# Shaping a minibinder for a Burkholderia helix-turn-helix protein

The target is a helix-turn-helix domain-containing protein from Burkholderia multivorans.

Target sequence: MTDPNHDIVPTLRMFDGVMTGLAADEIERLRKRVAELEADAEAEARLTDEPSLTNPLTPYGMLVRALRIVSGTTLMDMAKALLTTPAKLSAMEFGRAPVTPEFAFDVAAYFDALGVPCTESALRAAARAQGGEKS

Starting binder sequence: MSEERKRKIRKAIKKHREMKKKLKEKKKREVKEAKKEGNDELVAYIYRRFYETWYALNFIIEEKLEELEES

This is the structural model for those sequences.
């Protein structure tokens, strides 16, 4: 197996042989395949709970994830406790769905039950920052 | 603000500070293990996750300290 970090395609084509041309074609095909897999992985990251530069967490999302870390809970357990789905929670954390004050209260109560108290005002403030001013 | 409300806020600040201390200790252990394995990518990930969580806890603590000050 050749070194994947080293591009030998131009070198192979310079030799002008039929066998070297076939090897260069296969390397080009593999490079195209790698690029496709990298693009799929980036798209998959946007569909999962993994933030990126092109799909960052909102301030609310950053806060909730920190609270899950320190409380030792998971996205799935939180969804079950709040009678919703991981997809709906993720949408709120990435700013694809709004966070109502009523929902922020339920989230704060959830974390309070896990031993992380007095989070409601911080959660509401973080939610307002992503949604603009509230009336 | 009532004295009972102030007491609740002080207890919450103390609890969040305890969580910060535990987080720092956990980070130290995880970094030490990752360095022993020579896994620099894991070390970077542990630091990033630590600081993101640390800042979120600080945000809560600072908000509660401001609430006490305004009373």
């Amino acid at each position: 197996m050749t070194d994947p970090n080293h591009d030998i395609v131009p070198t192979l084509r310079m030799f002008d042989g039929v066998m070297t041309g076939l090897a260069a074609d296969e390397i080009e095909r593999l490079r195209k395949r790698v690029a496709e897999l990298e693009a799929d992985a980036e798209a998959e990251a946007r569909l999962t709970d993994e933030p990126s530069l092109t799909n960052p967490l909102t301030p609310y999302g950053m806060l909730v994830r920190a609270l899950r870390i320190v409380s030792g809970t998971t996205l799935m357990d939180m969804a079950k406790a709040l009678l919703t789905t991981p997809a709906k929670l993720s949408a709120m954390e990435f700013g694809r769905a709004p966070v109502t004050p009523e929902f922020a209260f339920d989230v704060a109560a959830y974390f309070d039950a896990l031993g992380v108290p007095c989070t409601e005002s911080a959660l509401r403030a973080a939610a307002r920052a992503q949604g603009g001013e509230k009336s | 603000m009532s004295e009972e409300r102030k007491r609740k806020i002080r207890k919450a600040i103390k609890k969040h500070r305890e969580m910060k201390k535990k987080l720092k200790e956990k980070k130290k252990r995880e970094v030490k293990e990752a360095k022993k394995e020579g896994n620099d990518e894991l070390v970077a990930y542990i630091y990033r996750r630590f600081y993101e969580t640390w800042y979120a806890l600080n945000f809560i603590i600072e908000e509660k300290l401001e609430e006490l000050e305004e009373s």

Nothing here is measured in a laboratory: every structure and every effect on binding is a computed prediction.

## The second helix and the neighborhood of target C118

The first mutant combines R49E and F59L, and its affinity is predicted to exceed that of the starting design. Both changes lie in the binder's second helix. E49 rests against target I69 as R49 did, whereas L59 gives up the phenylalanine's contacts with target L63 and A122. Glutamate may suit the nearby target R65 better than another arginine does, although no salt bridge between them appears, and the pairing hides each change's share. This mutant becomes the reference, the best design so far, on which further changes are built.

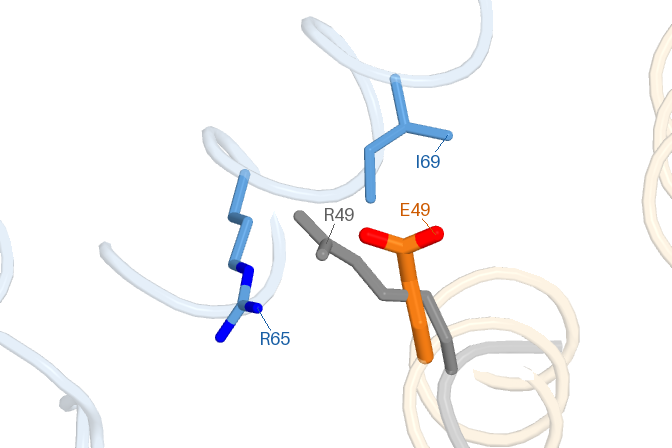
The R49E change beside target R65 and I69, with the old side chain in gray, the new one in orange and target residues in blue. Throughout, dashed lines are the polar contacts of just the one model drawn; some don't hold up in repeat predictions, and the text doesn't count them.

Introducing Y45A and E63V into the binder sharply lowers its predicted affinity. In the reference, Y45 of the second helix only grazes target E50 and R65, while E63 hydrogen-bonds to target S121 and lies against S121 and A122. Valine cannot make that bond, and alanine removes an aromatic ring. Either loss could matter, but the mutant has no reliable bound structure to examine. Both changes are dropped.

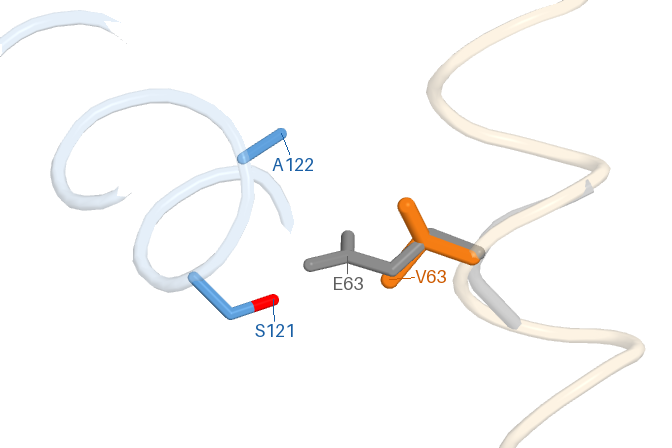
E63V near target S121 and A122, with the mutant overlaid on the reference pose.

If K8L and K15R are introduced, the predicted verdict is a severe impairment. These first-helix lysines lean on a target loop, K8 on C118 and K15 on P117. Leucine shortens one side chain and removes its charge, while arginine keeps the other's charge but broadens its tip. The mutant cannot be placed on the target with confidence, and the cause cannot be assigned to either change. Both lysines stay.

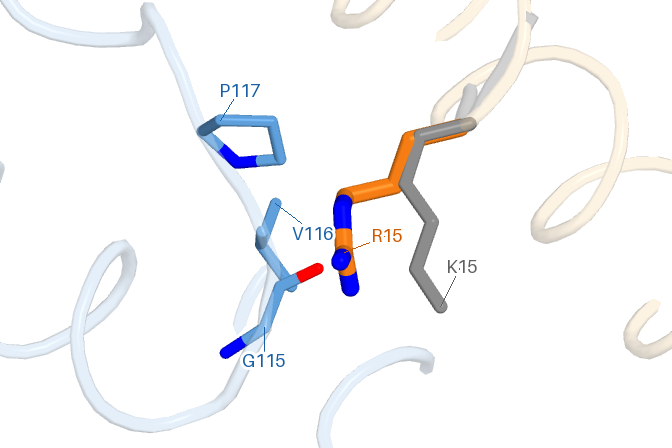
K15R beside target G115, V116 and P117, with the mutant overlaid on the reference pose.

With K64F in place, the binder is expected to fall far short of the reference. K64, late in the second helix, lies against target C118 and hydrogen-bonds to target S121. Phenylalanine replaces this flexible chain with a broad, rigid ring that may fit poorly at the edge of the loop. No dependable pose emerges, and the change is discarded.

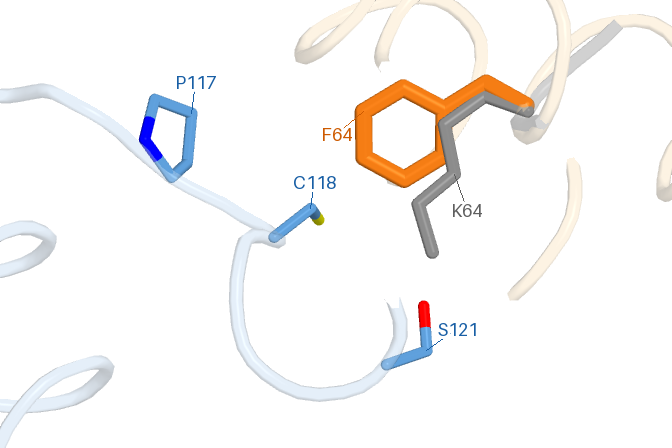
K64F near target P117, C118 and S121, with the mutant overlaid on the reference pose.

Set against the reference, the mutant carrying T53L and L57V is computed to bind much worse. In the middle of the binder's second helix, T53 meets target A66 and L57 meets target V70. The changes add bulk at the first site and shorten the reach at the second, so crowding, a gap or both could be responsible. The bound arrangement is too uncertain to decide, and neither change is kept.

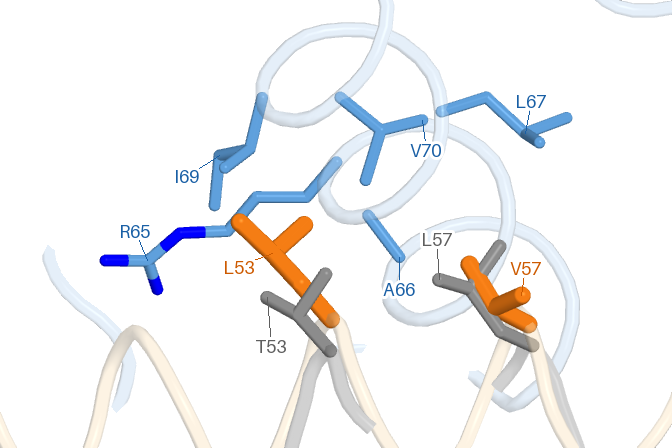
T53L and L57V facing target A66, I69 and V70, with the mutant overlaid on the reference pose.

K64R, when placed in the reference, shifts predicted binding very unfavorably. Arginine retains the positive charge and could in principle replace lysine's hydrogen bond to target S121, yet the mutant has no trustworthy pose. Charge alone evidently does not satisfy this position. Like the phenylalanine ring, the wide guanidinium group may be hard to accommodate beside target C118. The reference is unchanged.

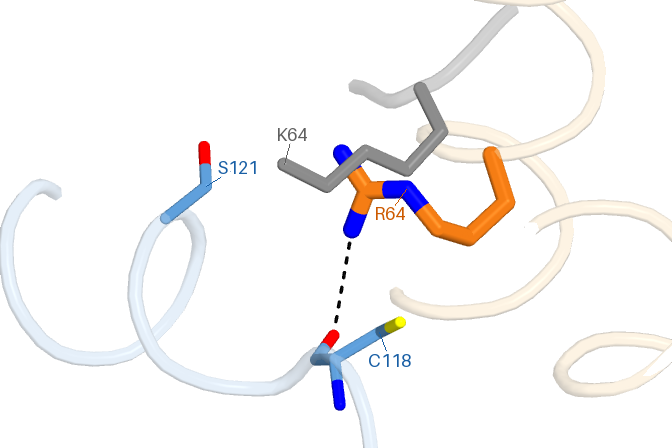
K64R with target C118 and S121.

With the change K64L, affinity for the target will probably increase. Leucine keeps the contact with target C118 and forgoes the hydrogen bond to target S121. Elsewhere, binder L59 reaches target L63 and binder I60 gains target L67, while binder H16 loses its packing against target P117 but keeps its bond to that residue's backbone. A compact, nonpolar side chain at 64 seems to let the second helix settle better onto the target's leucines. This mutant is the new reference.

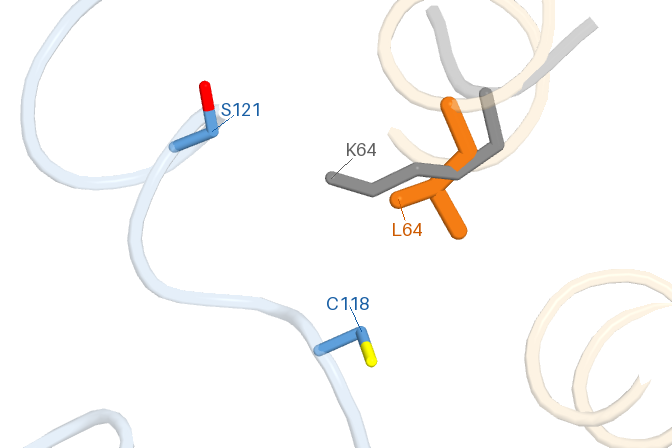
K64L with target C118 and S121.

## The rim around target I69

Introducing E49N into the binder decreases its predicted affinity. Binder E49 lies against target I69, which the shorter asparagine only brushes. Glutamate and the original arginine both have enough carbon chain to cover this isoleucine, so reach is a plausible requirement. Losing a negative charge near target R65 may also contribute. E49 is retained.

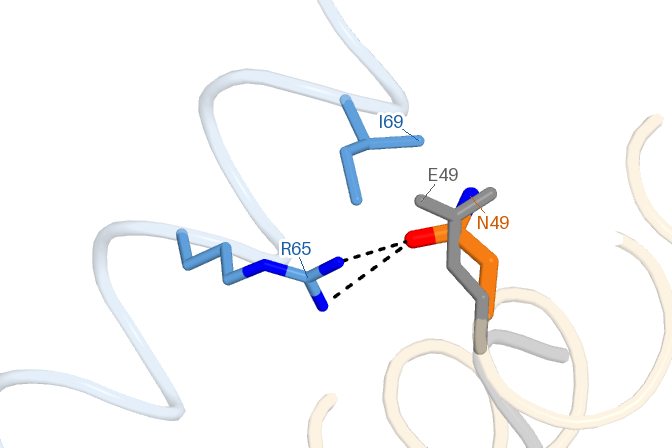
E49N beside target R65 and I69.

If L23D is introduced, the computed verdict is again impairment. L23, in the binder's first helix, makes only glancing contact with target I69, and aspartate makes no lasting contact with the target. The binder shifts, and its I60 loses target L67. A short, charged residue that is poor at supporting helices may disturb the binder's own packing, which would explain an effect so far from the change. Leucine stays.

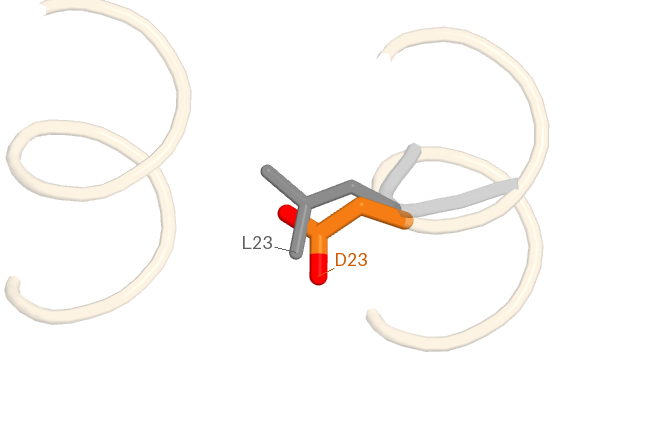
L23D, with the earlier binder overlaid on the new pose and no target residue near enough to draw.

## Where both helices meet the target's loop and leucines

With I60Q in place, the binder is predicted to underperform the reference by a wide margin. Binder I60 sits against target L63 and L67. Glutamine instead hydrogen-bonds to the backbone of target C118 and touches target T119. Other contacts disappear too: binder H16 loses its bond to target P117, binder L59 leaves target L63, and binder L64 leaves target C118. The new hydrogen bond appears to be poor compensation for disrupting a nonpolar cluster, and the change is dropped.

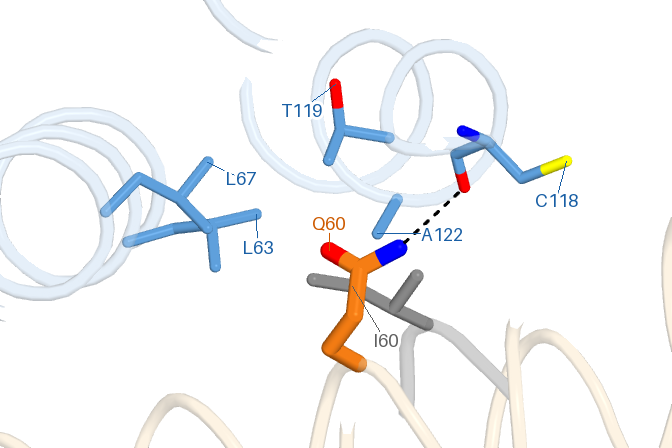
I60Q among target L63, L67, C118, T119 and A122.

Compared with the reference, the mutant with A12F and L64V is predicted to be far worse. Binder A12 fits against target P117 and C118, and binder L64 touches C118 from the other helix. A ring in place of alanine's methyl group could push the loop away, while valine may be too short to replace leucine. With no credible pose and two changes at once, these remain possibilities. Neither change is carried forward.

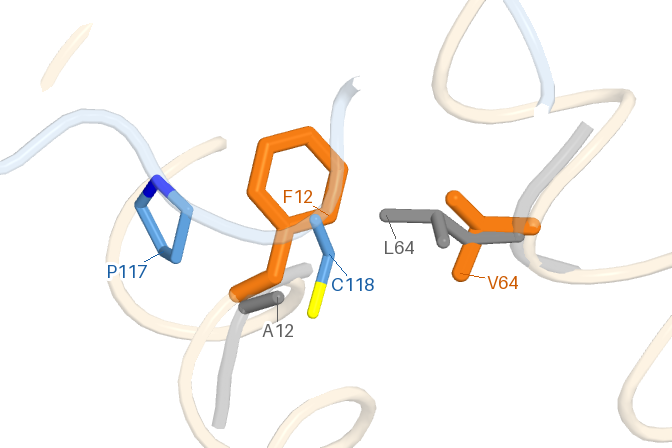
A12F and L64V around target P117 and C118, with the mutant overlaid on the reference pose.

H16S, placed in the reference, moves expected binding strongly in the unfavorable direction. H16 extends from the binder's first helix to hydrogen-bond with the backbone of target P117. Serine can also form hydrogen bonds, but it is probably too short to span this distance or fill the space of the ring. The mutant finds no well-defined position on the target, so H16 remains.

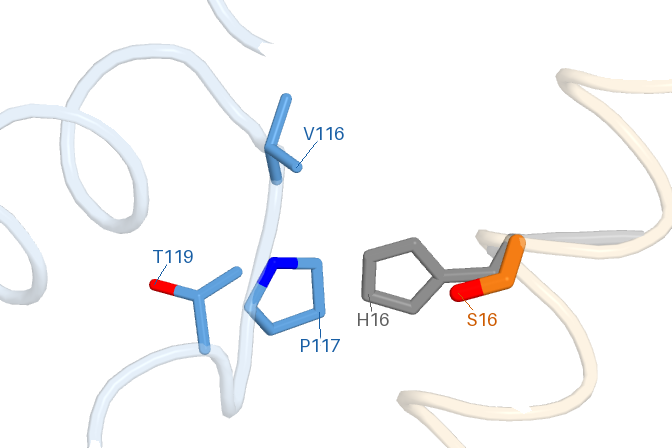
H16S near target V116, P117 and T119, with the mutant overlaid on the reference pose.

With L59F, which restores the starting residue, affinity will probably rise. Binder L59 touches only target L63, whereas the larger phenylalanine spans L63 and A122, linking two target helices. Binder H16 gains target V116 and binder T53 gains target V70, although binder M19 and L57 loosen from V70 and binder A56 from target L63. The result suggests that the first mutant owed its gain to R49E, though the background has changed since. The F59 mutant becomes the reference.

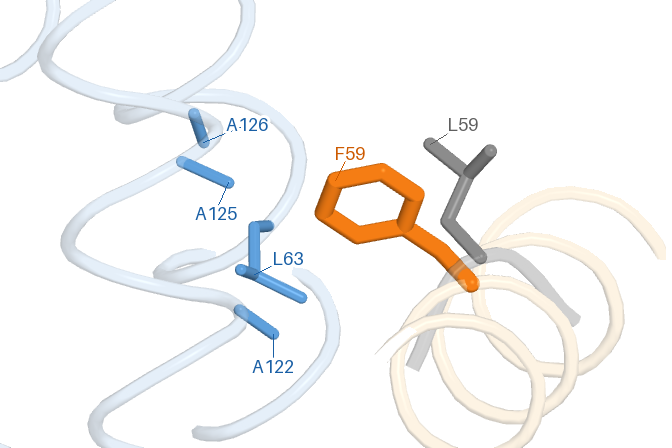
L59F beside target L63, A122, A125 and A126.

Introducing L57F and L64Q leaves the predicted affinity about the same. Binder L57 now only skims target V70, and phenylalanine reaches both V70 and V116. Binder Q64 trades packing against target C118 for a hydrogen bond to its backbone. Binder K15 gains a bond to the backbone of target G115, and binder E52 forms a salt bridge with target R65. However, binder H16 and M19 lose target V116, and binder E67 loses a hydrogen bond to target S121. Gains and losses may cancel, and the reference stands.

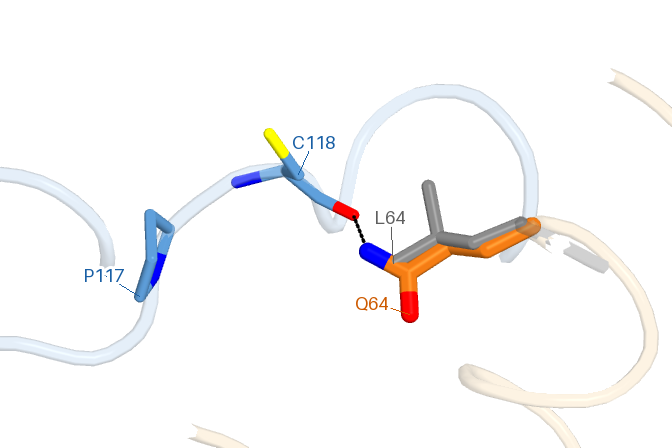
L64Q beside target P117 and C118.

If H16F is introduced, the predicted verdict is essentially no change. Phenylalanine cannot make histidine's bond to the backbone of target P117, but it lies against both V116 and P117. As the pose shifts, binder K15 bonds to the backbone of target G115, binder A56 and L57 regain target L63 and V70 respectively, and binder T53 loses target I69 and V70. Together with the serine mutant, this suggests that a ring's bulk matters more at 16 than the particular hydrogen bond. With no clear gain, histidine is kept.

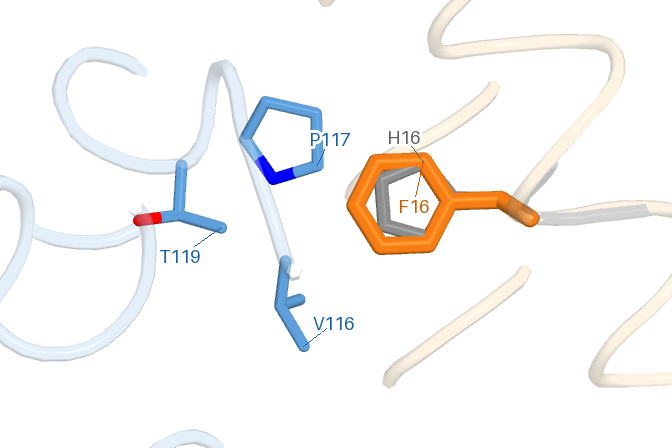
H16F near target V116, P117 and T119, with the earlier binder overlaid on the new pose.

## The target helix from M62 to V70

With A56M and I60V in place, the binder is predicted to outbind the reference. Binder A56 scarcely reaches target L63 and A66, while the long, flexible methionine covers both and adds M62. One helical turn along, binder V60 keeps isoleucine's contact with target A122 but releases L63. Binder M19 and L57 now rest on target V70, which binder T53 leaves. The larger and smaller side chains may complement one another, though neither change is tested alone. Both enter the new reference.

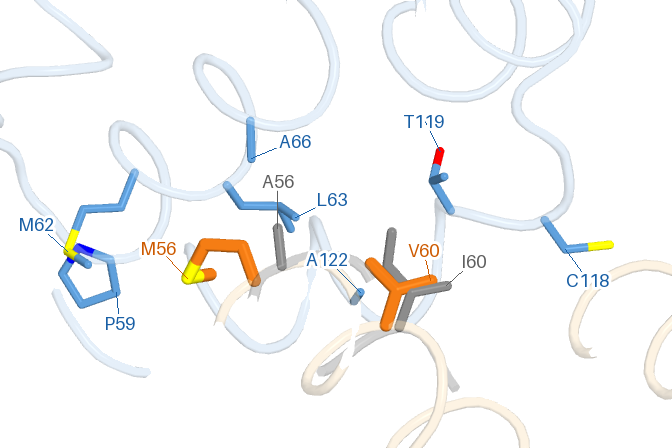
A56M and I60V among target M62, L63, A66 and A122.

Relative to this reference, the mutant with T53D and L57H is computed to bind far worse. Binder T53 and L57 cover target A66 and V70, whose nonpolar side chains offer no partner to a carboxylate or an imidazole. Burying these polar groups would probably cost favorable interactions with water. No reliable complex is obtained, the two effects cannot be separated, and both changes are set aside.

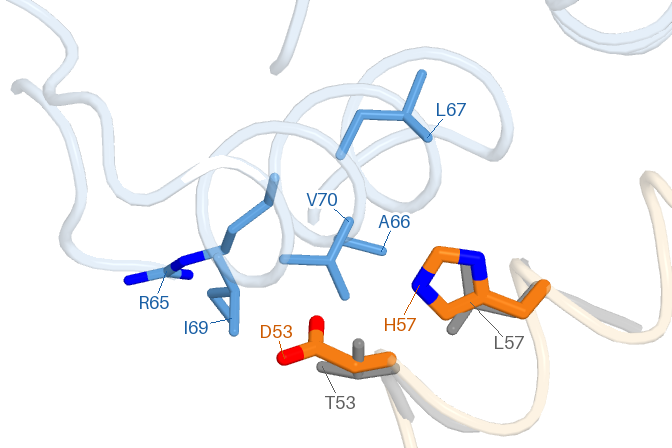
T53D and L57H facing target A66, I69 and V70, with the mutant overlaid on the reference pose.

L57A, placed in the reference on its own, shifts predicted binding steeply downward. Binder L57 covers target V70, which a methyl group is unlikely to reach, and the mutant's placement becomes uncertain. Alanine favors helices, so lost nonpolar bulk is the likelier cause. That reading fits the paired mutants, in which phenylalanine at 57 is tolerated while those with valine or histidine fare badly. L57 is retained.

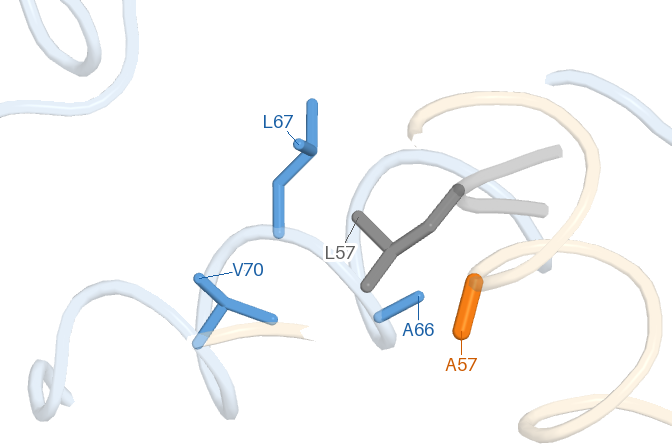
L57A beside target A66, L67 and V70.

With K26L, affinity for the target will probably decrease. K26, in the binder's first helix, makes only slight contact with target I69. Leucine forms no stable contact with the target, and the pose shifts. So small a lost contact does not readily explain the decline. The lysine stays.

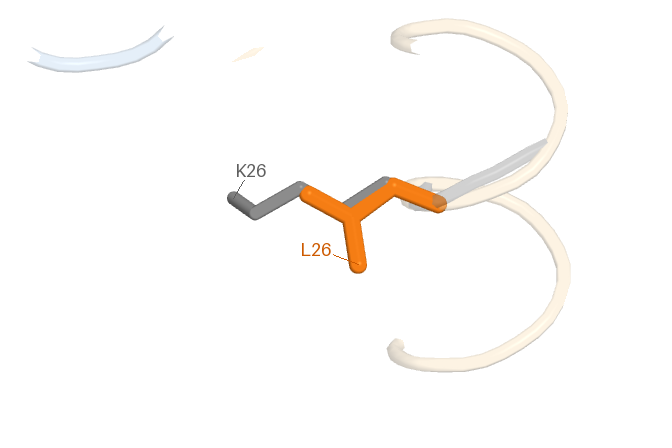
K26L, with the earlier binder overlaid on the new pose and no target residue near enough to draw.

## The interface as a whole

The best design is the reference established by A56M and I60V. It differs from the start by R49E, A56M, I60V and K64L. Its interface is modelled with confidence, and it is predicted to bind far better than the starting design.

Final binder sequence: MSEERKRKIRKAIKKHREMKKKLKEKKKREVKEAKKEGNDELVAYIYREFYETWYMLNFVIEELLEELEES

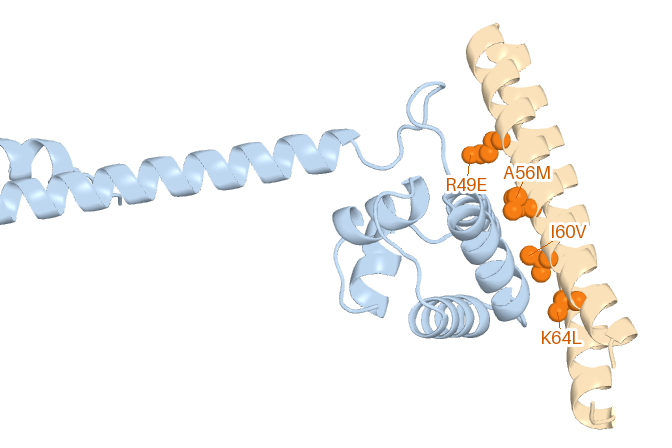
The whole final complex, with the target in pale blue, the binder in pale orange and side chains that differ from the start as orange spheres.

The predictions favor a binder whose second helix covers the target's nonpolar surface with side chains of well-matched size. Position 57 needs a large hydrophobic residue over target V70, and phenylalanine at 59 bridges target L63 and A122. Methionine at 56, across target M62, L63 and A66, works in combination with valine at 60, against target A122. Leucine is the preferred residue tested at 64, beside target C118. At the edges, glutamate at 49 reaches target I69, and binder E67 hydrogen-bonds to target S121.

On the first helix, the predictions favor a ring at 16, either histidine or phenylalanine, against the target loop at V116 and P117, with binder M19 touching target V70 and V116. Binder K8, A12, K15, T53 and E63 are prudent to keep, although they are changed only in pairs.

The predictions disfavor small residues at binder positions 16 and 57, glutamine at 60, phenylalanine or arginine at 64, and asparagine at 49. Even the peripheral changes L23D and K26L carry a predicted cost. Across the interface, well-fitted nonpolar contact appears to count for more than an added hydrogen bond.